Designing a nanobody against the protein component of ribonuclease P

The target is the ribonuclease P protein component from unclassified Candidatus Latescibacteria, possibly a single domain of it.

Target sequence: MKGTLRSQRDIRRVLSEGNRKRGKTLDIRYRRAEQVRMAILVGRKHGNAVRRNRIKRRLREVWRKKRPYLSGTWEVLILPQRTARNGSVSQWDEELSDLLKSAGLMERNMVLRSP

Starting nanobody, numbered sequentially along the chain: QVQLQESGGGLVQPGGSLRLSCAASGTTSGGIGMGWYRQAPGKERELVASIVTPDQYLYAESVEGRFTISRDNVKNTLYLQMNSLKPEDTAMYYCRDRARNSWGQGTQVTVSS

Computed backbone of the complex, before any changes:
Amino acid sequence: MKGTLRSQRDIRRVLSEGNRKRGKTLDIRYRRAEQVRMAILVGRKHGNAVRRNRIKRRLREVWRKKRPYLSGTWEVLILPQRTARNGSVSQWDEELSDLLKSAGLMERNMVLRSP
Amino acid sequence: QVQLQESGGGLVQPGGSLRLSCAASGTTSGGIGMGWYRQAPGKERELVASIVTPDQYLYAESVEGRFTISRDNVKNTLYLQMNSLKPEDTAMYYCRDRARNSWGQGTQVTVSS
Repeated sequence: MKGTLRSQRDIRRVLSEGNRKRGKTLDIRYRRAEQVRMAILVGRKHGNAVRRNRIKRRLREVWRKKRPYLSGTWEVLILPQRTARNGSVSQWDEELSDLLKSAGLMERNMVLRSP
Repeated sequence: QVQLQESGGGLVQPGGSLRLSCAASGTTSGGIGMGWYRQAPGKERELVASIVTPDQYLYAESVEGRFTISRDNVKNTLYLQMNSLKPEDTAMYYCRDRARNSWGQGTQVTVSS
């Protein structure tokens, strides 16, 4: 998938060198980079592989809507907490927006247009 | 390693127009991931317009419909066409390459009657 952090080295770098913001059900870690890349780290506490992949897929769709509004080229890790297990896409959407804005990663009051 | 130089600012009456240019040299992106920011006295710098992808352009709500960002890949130049200018558009305007976090020196736009 385009824009995915895939290597463990790159993921570890964001975890060790990046900044952190913590929400009610989502954590984010982030660092400035040369390309926008994202990964979702869903631990085994969230269930079997089917359940974990469903969480990843839903959060990827939430992320996709926000990517055009990023303030720069950021590498971002999204880490759902245990409390995210019962969350809805709309709750994750609002929480991720708040986290990104408070971290200075997301532009405010913008309109997306085609040329 | 990109160098950015803005031009085209000036003094203009309300309702007037200006076209800003940002010449890019060095390792360029062809305008993708570049944008225009502005900073008015006493305010934080804010995004005005940017080219995110060839098909996705971003505009501040306050300028949408009045400002148009565009690029010329042959000349490696980013443009901001500013129409229907208002006093609140008065600011120093900066060009930025987002991937390299590089900024130009800025060009002043003053809208005053």

All structures and binding outcomes here are computational predictions, and none has been measured.

Q: Is Tyr57Ala/Arg98Gly a predicted upgrade on the starting design?

A: No, a large downgrade. The binder's Tyr57, in CDR2, pairs backbones with target Arg113 and rests against Pro115, while Arg98, in CDR3, hydrogen-bonds to the target's Leu70 backbone. With both side chains cut back, the mutant has no reliable pose. Either loss could be responsible.

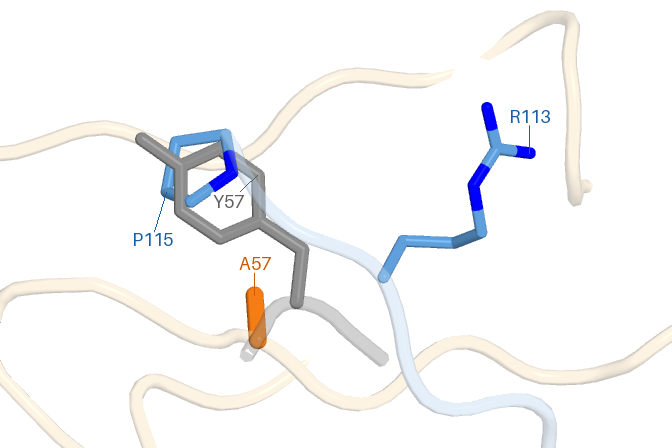
Tyr57Ala near target Arg113 and Pro115, with the old side chain gray, the new one orange and target residues blue. Here and below, any dashes link polar atoms that lie close in one sampled model; a bond that most other predictions lack is treated as absent in the text.

Q: Rate Leu58Val: is it predicted to help, hurt or be neutral?

A: It hurts badly. Leu58, in CDR2, nestles against target Tyr69, Met110 and Leu112, and with valine the complex cannot be placed confidently. Valine is also hydrophobic, but it is shorter and branches earlier, so it probably fits this patch poorly.

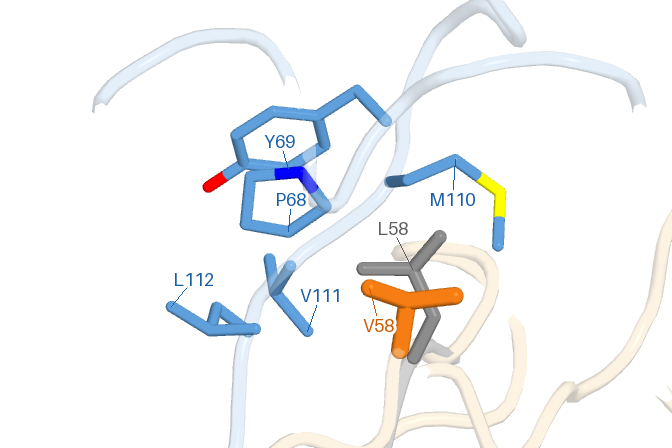
Leu58Val beside target Tyr69, Met110 and Leu112.

Q: Should Arg98Lys be considered a predicted downgrade from the current lead?

A: No, an upgrade. Lysine keeps the positive charge and makes the same hydrogen bond to the target's Leu70 backbone, so the contacts do not explain the gain. This mutant becomes the current lead.

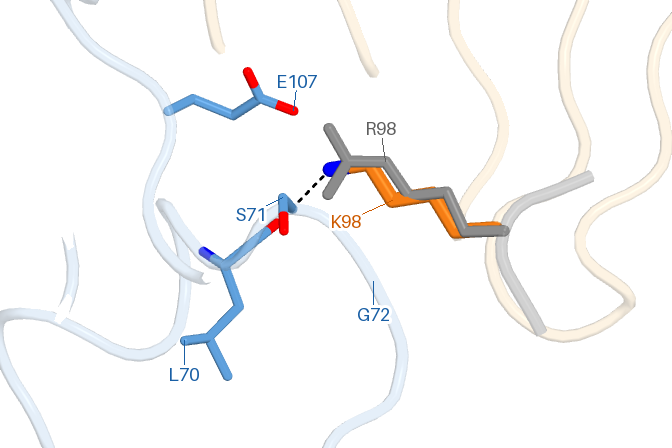
Arg98Lys near target Leu70, Ser71 and Glu107.

Q: Is Val52Thr/Asp55Glu/Tyr59His/Ala99Gly an upgrade in the model?

A: No, a downgrade. In CDR2, the more polar Thr52 only grazes target Pro68, where valine packed. His59 keeps the backbone pairing with Val111 but loses tyrosine's contact with Arg113, which the binder's Tyr57 picks up. Positions 55 and 99 hardly engage the target before or after. Thinner packing may account for the drop.

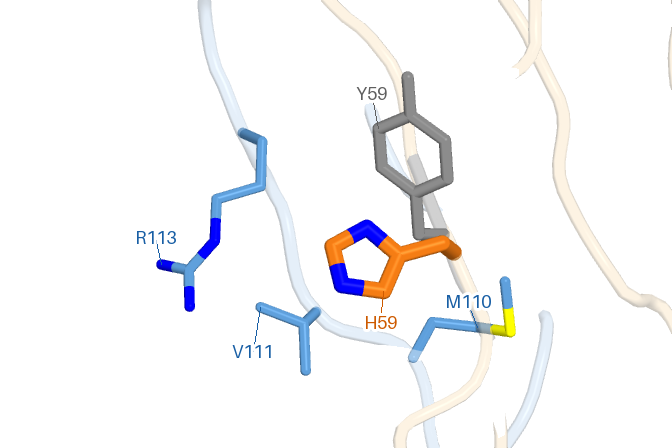
Tyr59His beside target Met110, Val111 and Arg113.

Q: Is Leu58Phe/Tyr59Met expected to help, hurt or be neutral?

A: It hurts greatly, leaving no dependable binding mode. The substitutions replace neighbors that lie along the target's Met110 to Arg113 strand. Phenylalanine may be too bulky for leucine's place, although Met59 could share the blame.

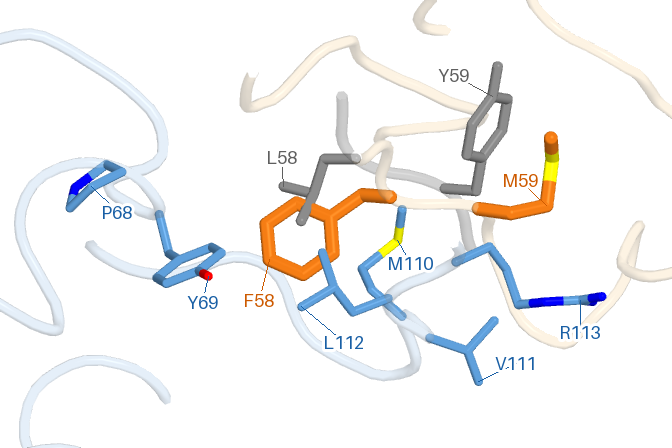
Leu58Phe/Tyr59Met near target Tyr69 and Met110 through Arg113.

Q: Would Leu58Arg be a predicted step down from the current lead?

A: Yes, a steep one, and the model settles on no convincing complex. Arginine brings a long, charged side chain to the spot where leucine meets target Tyr69, Met110 and Leu112. That largely nonpolar patch probably offers little to compensate for burying a charge.

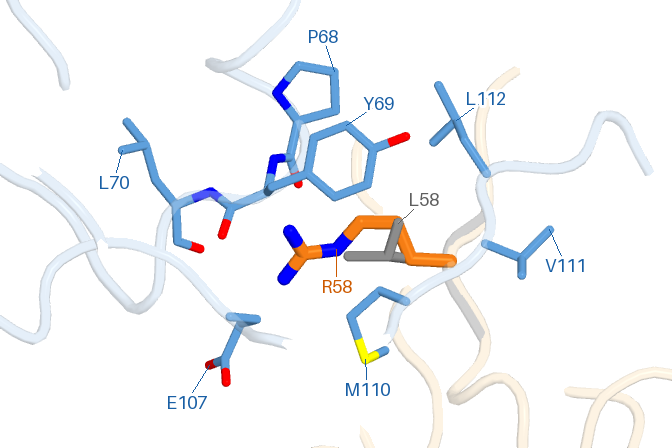
Leu58Arg laid onto the earlier design's pose, near target Tyr69, Met110 and Leu112.

Q: Is Tyr59Leu/Arg96Glu a computed upgrade?

A: No, a large downgrade, with no trustworthy pose. Tyr59 lay against target Arg113. Arg96, in CDR3, sits near the like-charged target Arg32, so reversing its charge might look attractive. But it also hydrogen-bonds to the Ser71 backbone, and glutamate's side chain cannot donate such a bond. The effects of the substitutions cannot be separated.

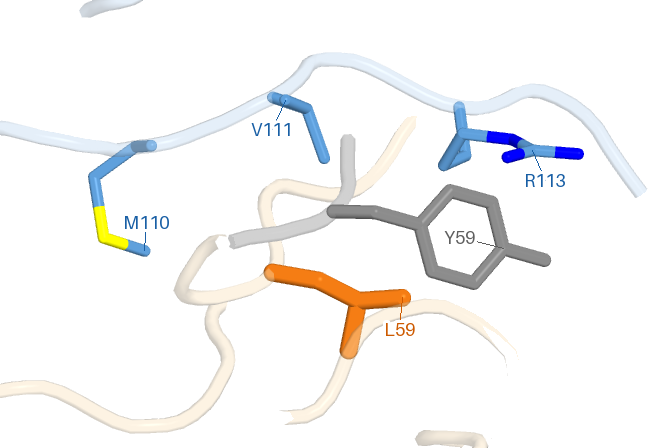
Tyr59Leu beside target Met110, Val111 and Arg113.

Q: Rate Arg96His/Ala99Leu by its prediction: helps, hurts or neutral?

A: Hurts. His96 gives up the hydrogen bond to target Ser71 and finds no lasting partner. Leu99 makes no stable contact either, where alanine brushed Glu34 and Thr73. Any relief from repulsion by target Arg32 apparently fails to cover the losses.

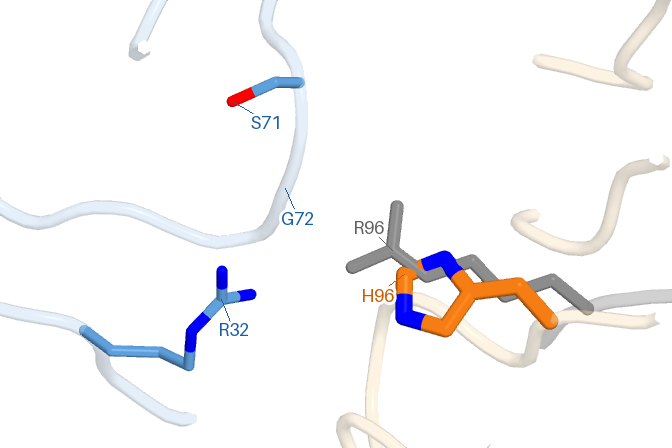
Arg96His near target Arg32, Ser71 and Gly72.

Q: Should we expect Gly31Ile/Tyr59Ile/Ala99Asn/Asn101Phe to be a downgrade?

A: No, an upgrade, and it becomes the current lead. In CDR3, Asn101 only skimmed target Arg32, whereas Phe101 lies against Arg32, Gly72, Thr73 and Trp74. Asn99 adds packing and a backbone hydrogen bond with Thr73. Ile59 preserves the pairing with Val111 but not the Arg113 contact, and position 31, in CDR1, stays out of the interface.

Elsewhere, the binder's Tyr37 gains contact with Glu107 and Tyr57 with Arg113, while Glu64 leaves Val111 and Lys98 trades its Leu70 bond for contact with Ser71. The broader CDR3 footprint is a plausible cause, though no single substitution can be credited.

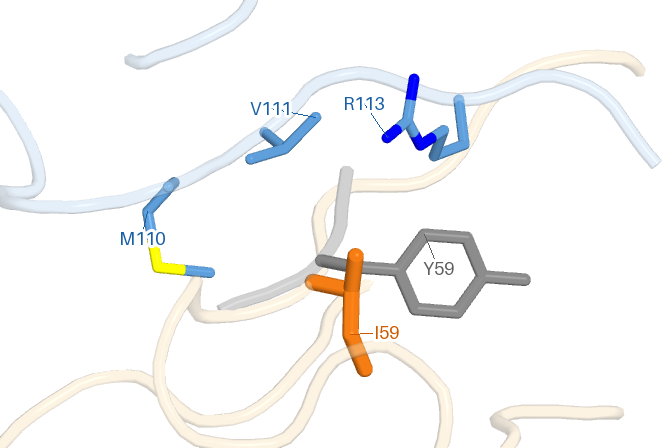
Tyr59Ile beside target Met110, Val111 and Arg113.

Q: Is Tyr57Arg/Leu58Gly/Ile59Leu/Phe101Trp a predicted upgrade?

A: No, a severe downgrade, with no credible docking. The mutant rewrites the CDR2 stretch that runs along target Met110 to Pro115, removing Leu58's side chain and putting a positive charge beside Arg113. Given how sensitive position 58 is on its own, this says little about tryptophan at the Trp74 patch.

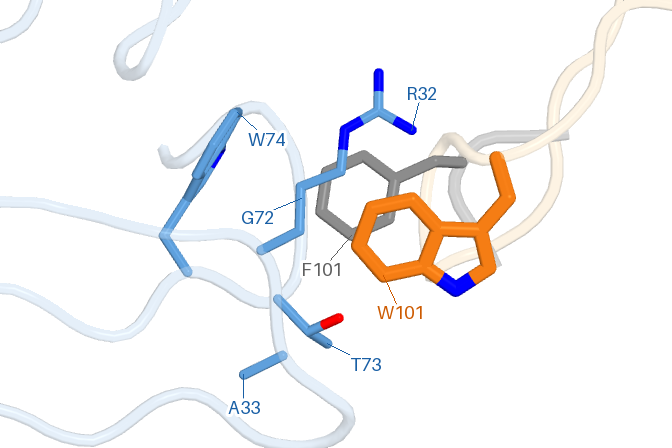
Phe101Trp laid onto the earlier design's pose, near target Arg32, Thr73 and Trp74.

Q: In the model, does Gln56Trp/Arg96Tyr help, hurt or do neither?

A: It hurts considerably. Trp56, in CDR2, extends glutamine's contact with target Leu112 to Arg113 and Ser114. However, Tyr96 merely brushes Ser71, where arginine made a hydrogen bond. The binder also loses a salt bridge from Lys98 to Glu107 and the bond from Asn99 to Thr73. Extra packing in one loop seems not to offset lost polar contacts in another.

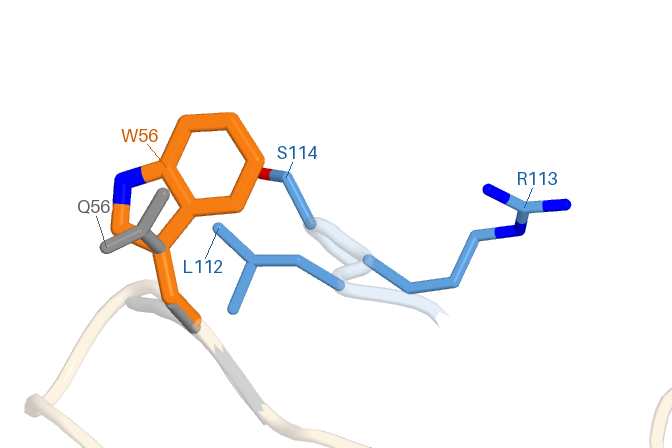
Gln56Trp beside target Leu112, Arg113 and Ser114.

Q: Does Asp55Glu/Arg96Leu/Lys98Phe/Phe101Val count as a predicted downgrade?

A: Yes, a downgrade, and the binder appears to shift. Leu96 trades the bond to target Ser71 for packing on Thr73. Phe98 leaves Ser71 and the Glu107 salt bridge for Val36, Arg67 and Pro68, and Val101 leaves the Trp74 patch for Gln35. Glu55 remains peripheral.

The binder's Tyr37 moves from Glu107 to the Leu70 backbone, Leu47 reaches Tyr69, and Asn99 loses its Thr73 bond. Its Glu46 also approaches the like-charged Glu107. The new hydrophobic contacts seem a poor substitute for the old arrangement.

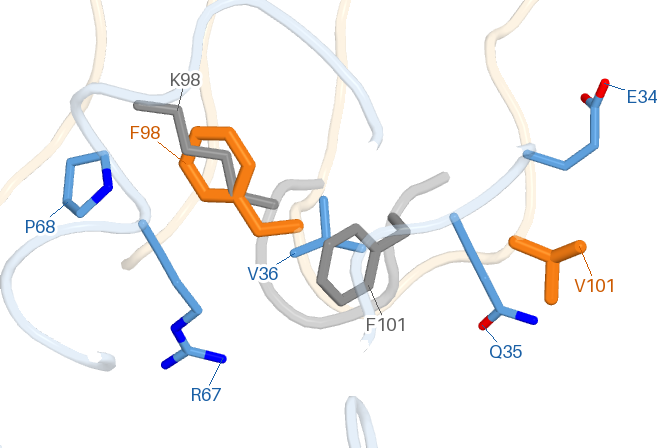
Phe101Val/Lys98Phe, with the old binder laid onto the new pose, near target Gln35, Val36, Arg67 and Pro68.

Q: Is Gly33Asn/Phe101Trp expected to be an upgrade?

A: Yes, an upgrade, and it takes over as the current lead. Trp101 covers target Arg32, Gly72, Thr73 and Trp74 as phenylalanine did, and adds hydrogen bonds to Thr73 and the Ala33 backbone. Tryptophan offers both a broad aromatic face and a ring NH, which suits a partly polar surface.

The gain comes even though Lys98 leaves Ser71 and Asn99 loses its Thr73 bond. The binder's position 33, in CDR1, makes no persistent contact either way, so Trp101 is the likelier cause, though it is not tested alone.

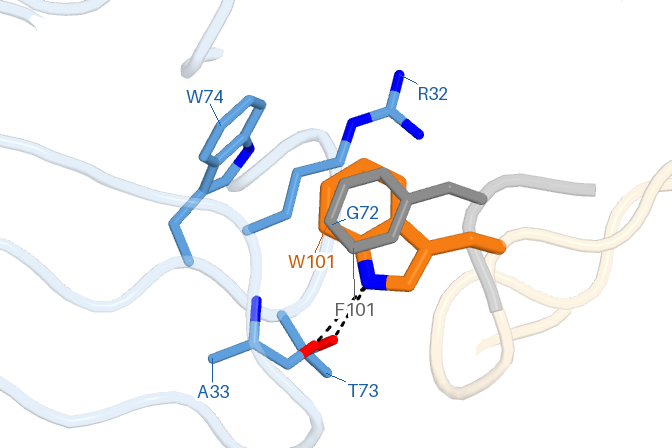
Phe101Trp beside target Arg32, Ala33, Gly72, Thr73 and Trp74.

Q: Rate the modelled effect of Val52Ile/Gln56Asp/Ile59Trp/Lys98Tyr: helps, hurts or neutral?

A: Hurts heavily, and the pose becomes too uncertain to read. Val52 touched target Pro68, Gln56 touched Leu112, and Ile59 paired with Val111, while Lys98 was only loosely engaged. Added bulk or a charge beside Leu112 might disturb CDR2, but the cause cannot be singled out.

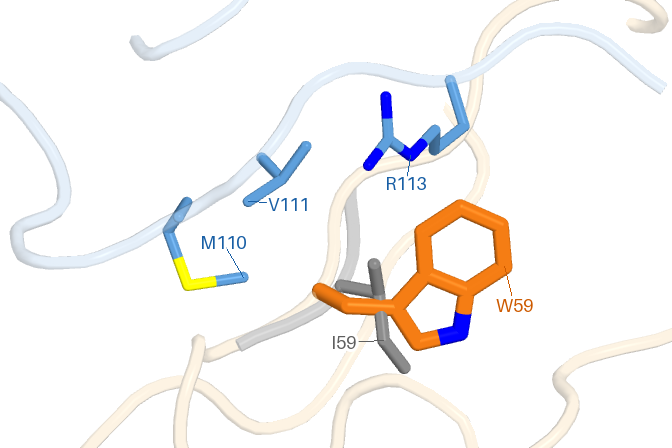
Ile59Trp laid onto the earlier design's pose, near target Met110, Val111 and Arg113.

Q: Should Asn33Tyr/Tyr57Glu/Leu58Gln/Ile59Asp be considered a computed downgrade?

A: Yes, a large one, with no well-defined complex. Position 33 was clear of the target, but the other substitutions turn CDR2's aromatic and aliphatic run polar and acidic. Target Arg113 might seem to invite acids, yet losing the packing against Tyr69, Met110, Leu112 and Pro115 probably matters more.

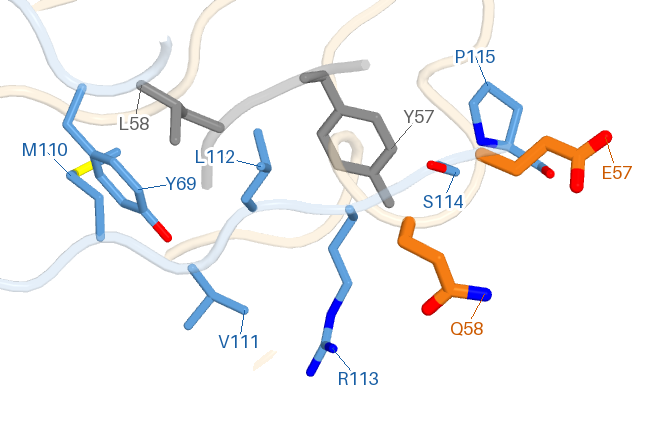
Tyr57Glu/Leu58Gln laid onto the earlier design's pose, near target Tyr69 and Met110 through Pro115.

Q: Is Asp55Arg a predicted upgrade?

A: No, more of a sidegrade, so the current lead stays. Both residues make a backbone hydrogen bond with target Ser114. That a full charge reversal changes so little suggests that this CDR2 side chain contributes little.

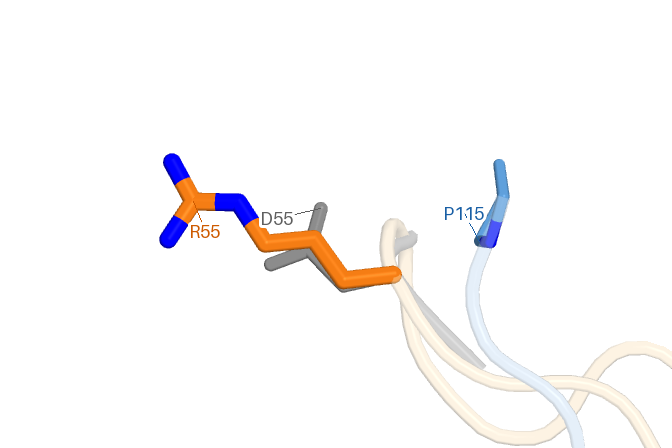
Asp55Arg near target Pro115.

Q: Is Gln56Arg/Arg96Gly predicted to help, hurt or be neutral?

A: It hurts. Arg56 rests on target Leu112 as glutamine did, but Gly96 has no side chain to reach Ser71. The binder's Tyr37 also loses its hydrogen bond and packing with Glu107. Lys98 regains Leu70 and Ser71, and Glu64 regains Val111, apparently without making up the difference.

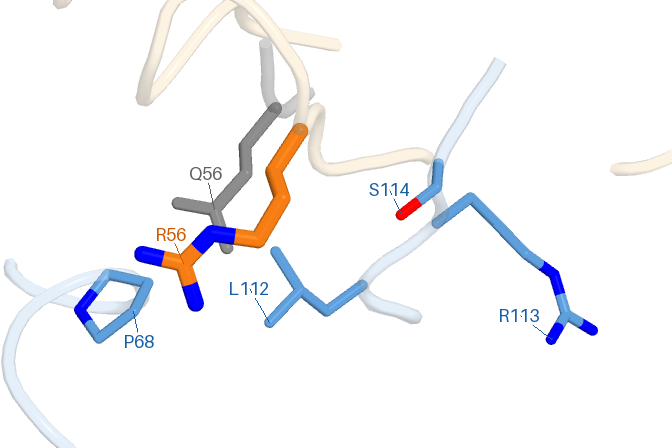
Gln56Arg near target Pro68, Leu112 and Arg113.

Q: Would the model call Asn33Leu/Tyr57Ser/Ile59Met/Arg96Tyr a downgrade?

A: Yes, a large downgrade. Ser57 and Met59 keep their backbone pairing with target Arg113 and Val111, but serine loses tyrosine's packing along Arg113, Ser114 and Pro115. Tyr96 forfeits the Ser71 bond, and Leu33 only grazes Thr73. The binder's Asp55 swaps its Ser114 bond for contact with Pro115, while Glu64 returns to Val111 and Lys98 to Leu70. Backbone pairing alone seems insufficient.

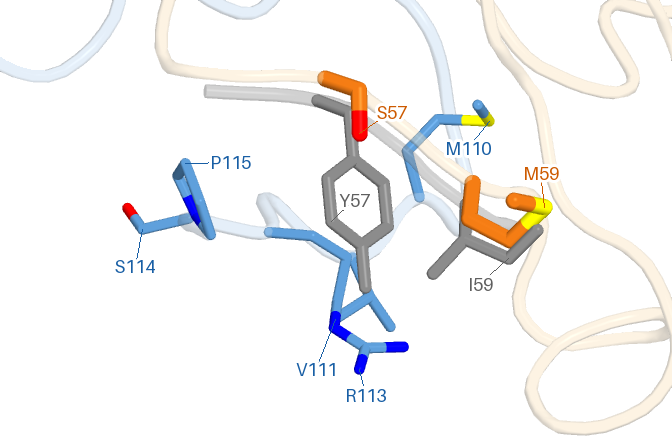
Tyr57Ser/Ile59Met near target Val111, Arg113 and Pro115.

The best design overall is the Gly33Asn/Phe101Trp mutant, which differs from the start by Gly31Ile/Gly33Asn/Tyr59Ile/Arg98Lys/Ala99Asn/Asn101Trp. Its predicted binding is far better than the starting design's, and its interface is modelled confidently.

Final sequence: QVQLQESGGGLVQPGGSLRLSCAASGTTSGIINMGWYRQAPGKERELVASIVTPDQYLIAESVEGRFTISRDNVKNTLYLQMNSLKPEDTAMYYCRDKNRWSWGQGTQVTVSS

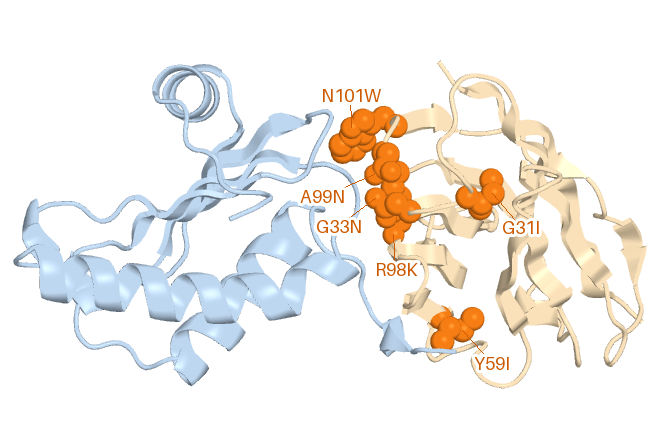
The final complex, with the target pale blue, the binder pale orange and side chains that differ from the start as orange spheres.

The predictions favor a binder that pairs backbones with the target's exposed strand: Tyr57 with Arg113, Ile59 with Val111 and framework Glu61 with Asn109. Leucine at 58, against Tyr69, Met110 and Leu112, is the clearest requirement, since even valine fails there. Tyrosine at 57 supplies packing toward Pro115, and isoleucine or tyrosine is accommodated at 59. Around them, framework Tyr37, Leu47 and Ala60 cover target Glu107 and Met110, and Glu64 forms a salt bridge with Arg113.

In CDR3, the predictions favor a large aromatic at 101, preferably tryptophan, to cover the target surface from Arg32 to Trp74 and hydrogen-bond there. They prefer lysine to arginine at 98, and retain Arg96 for its bond to the Ser71 backbone. Position 55 accepts either charge.

They argue against shrinking Leu58 or giving it a charge, and against making positions 57 to 59 polar. Every mutant that replaces Tyr57 or Arg96 also fares worse in the model, although those substitutions always come with others.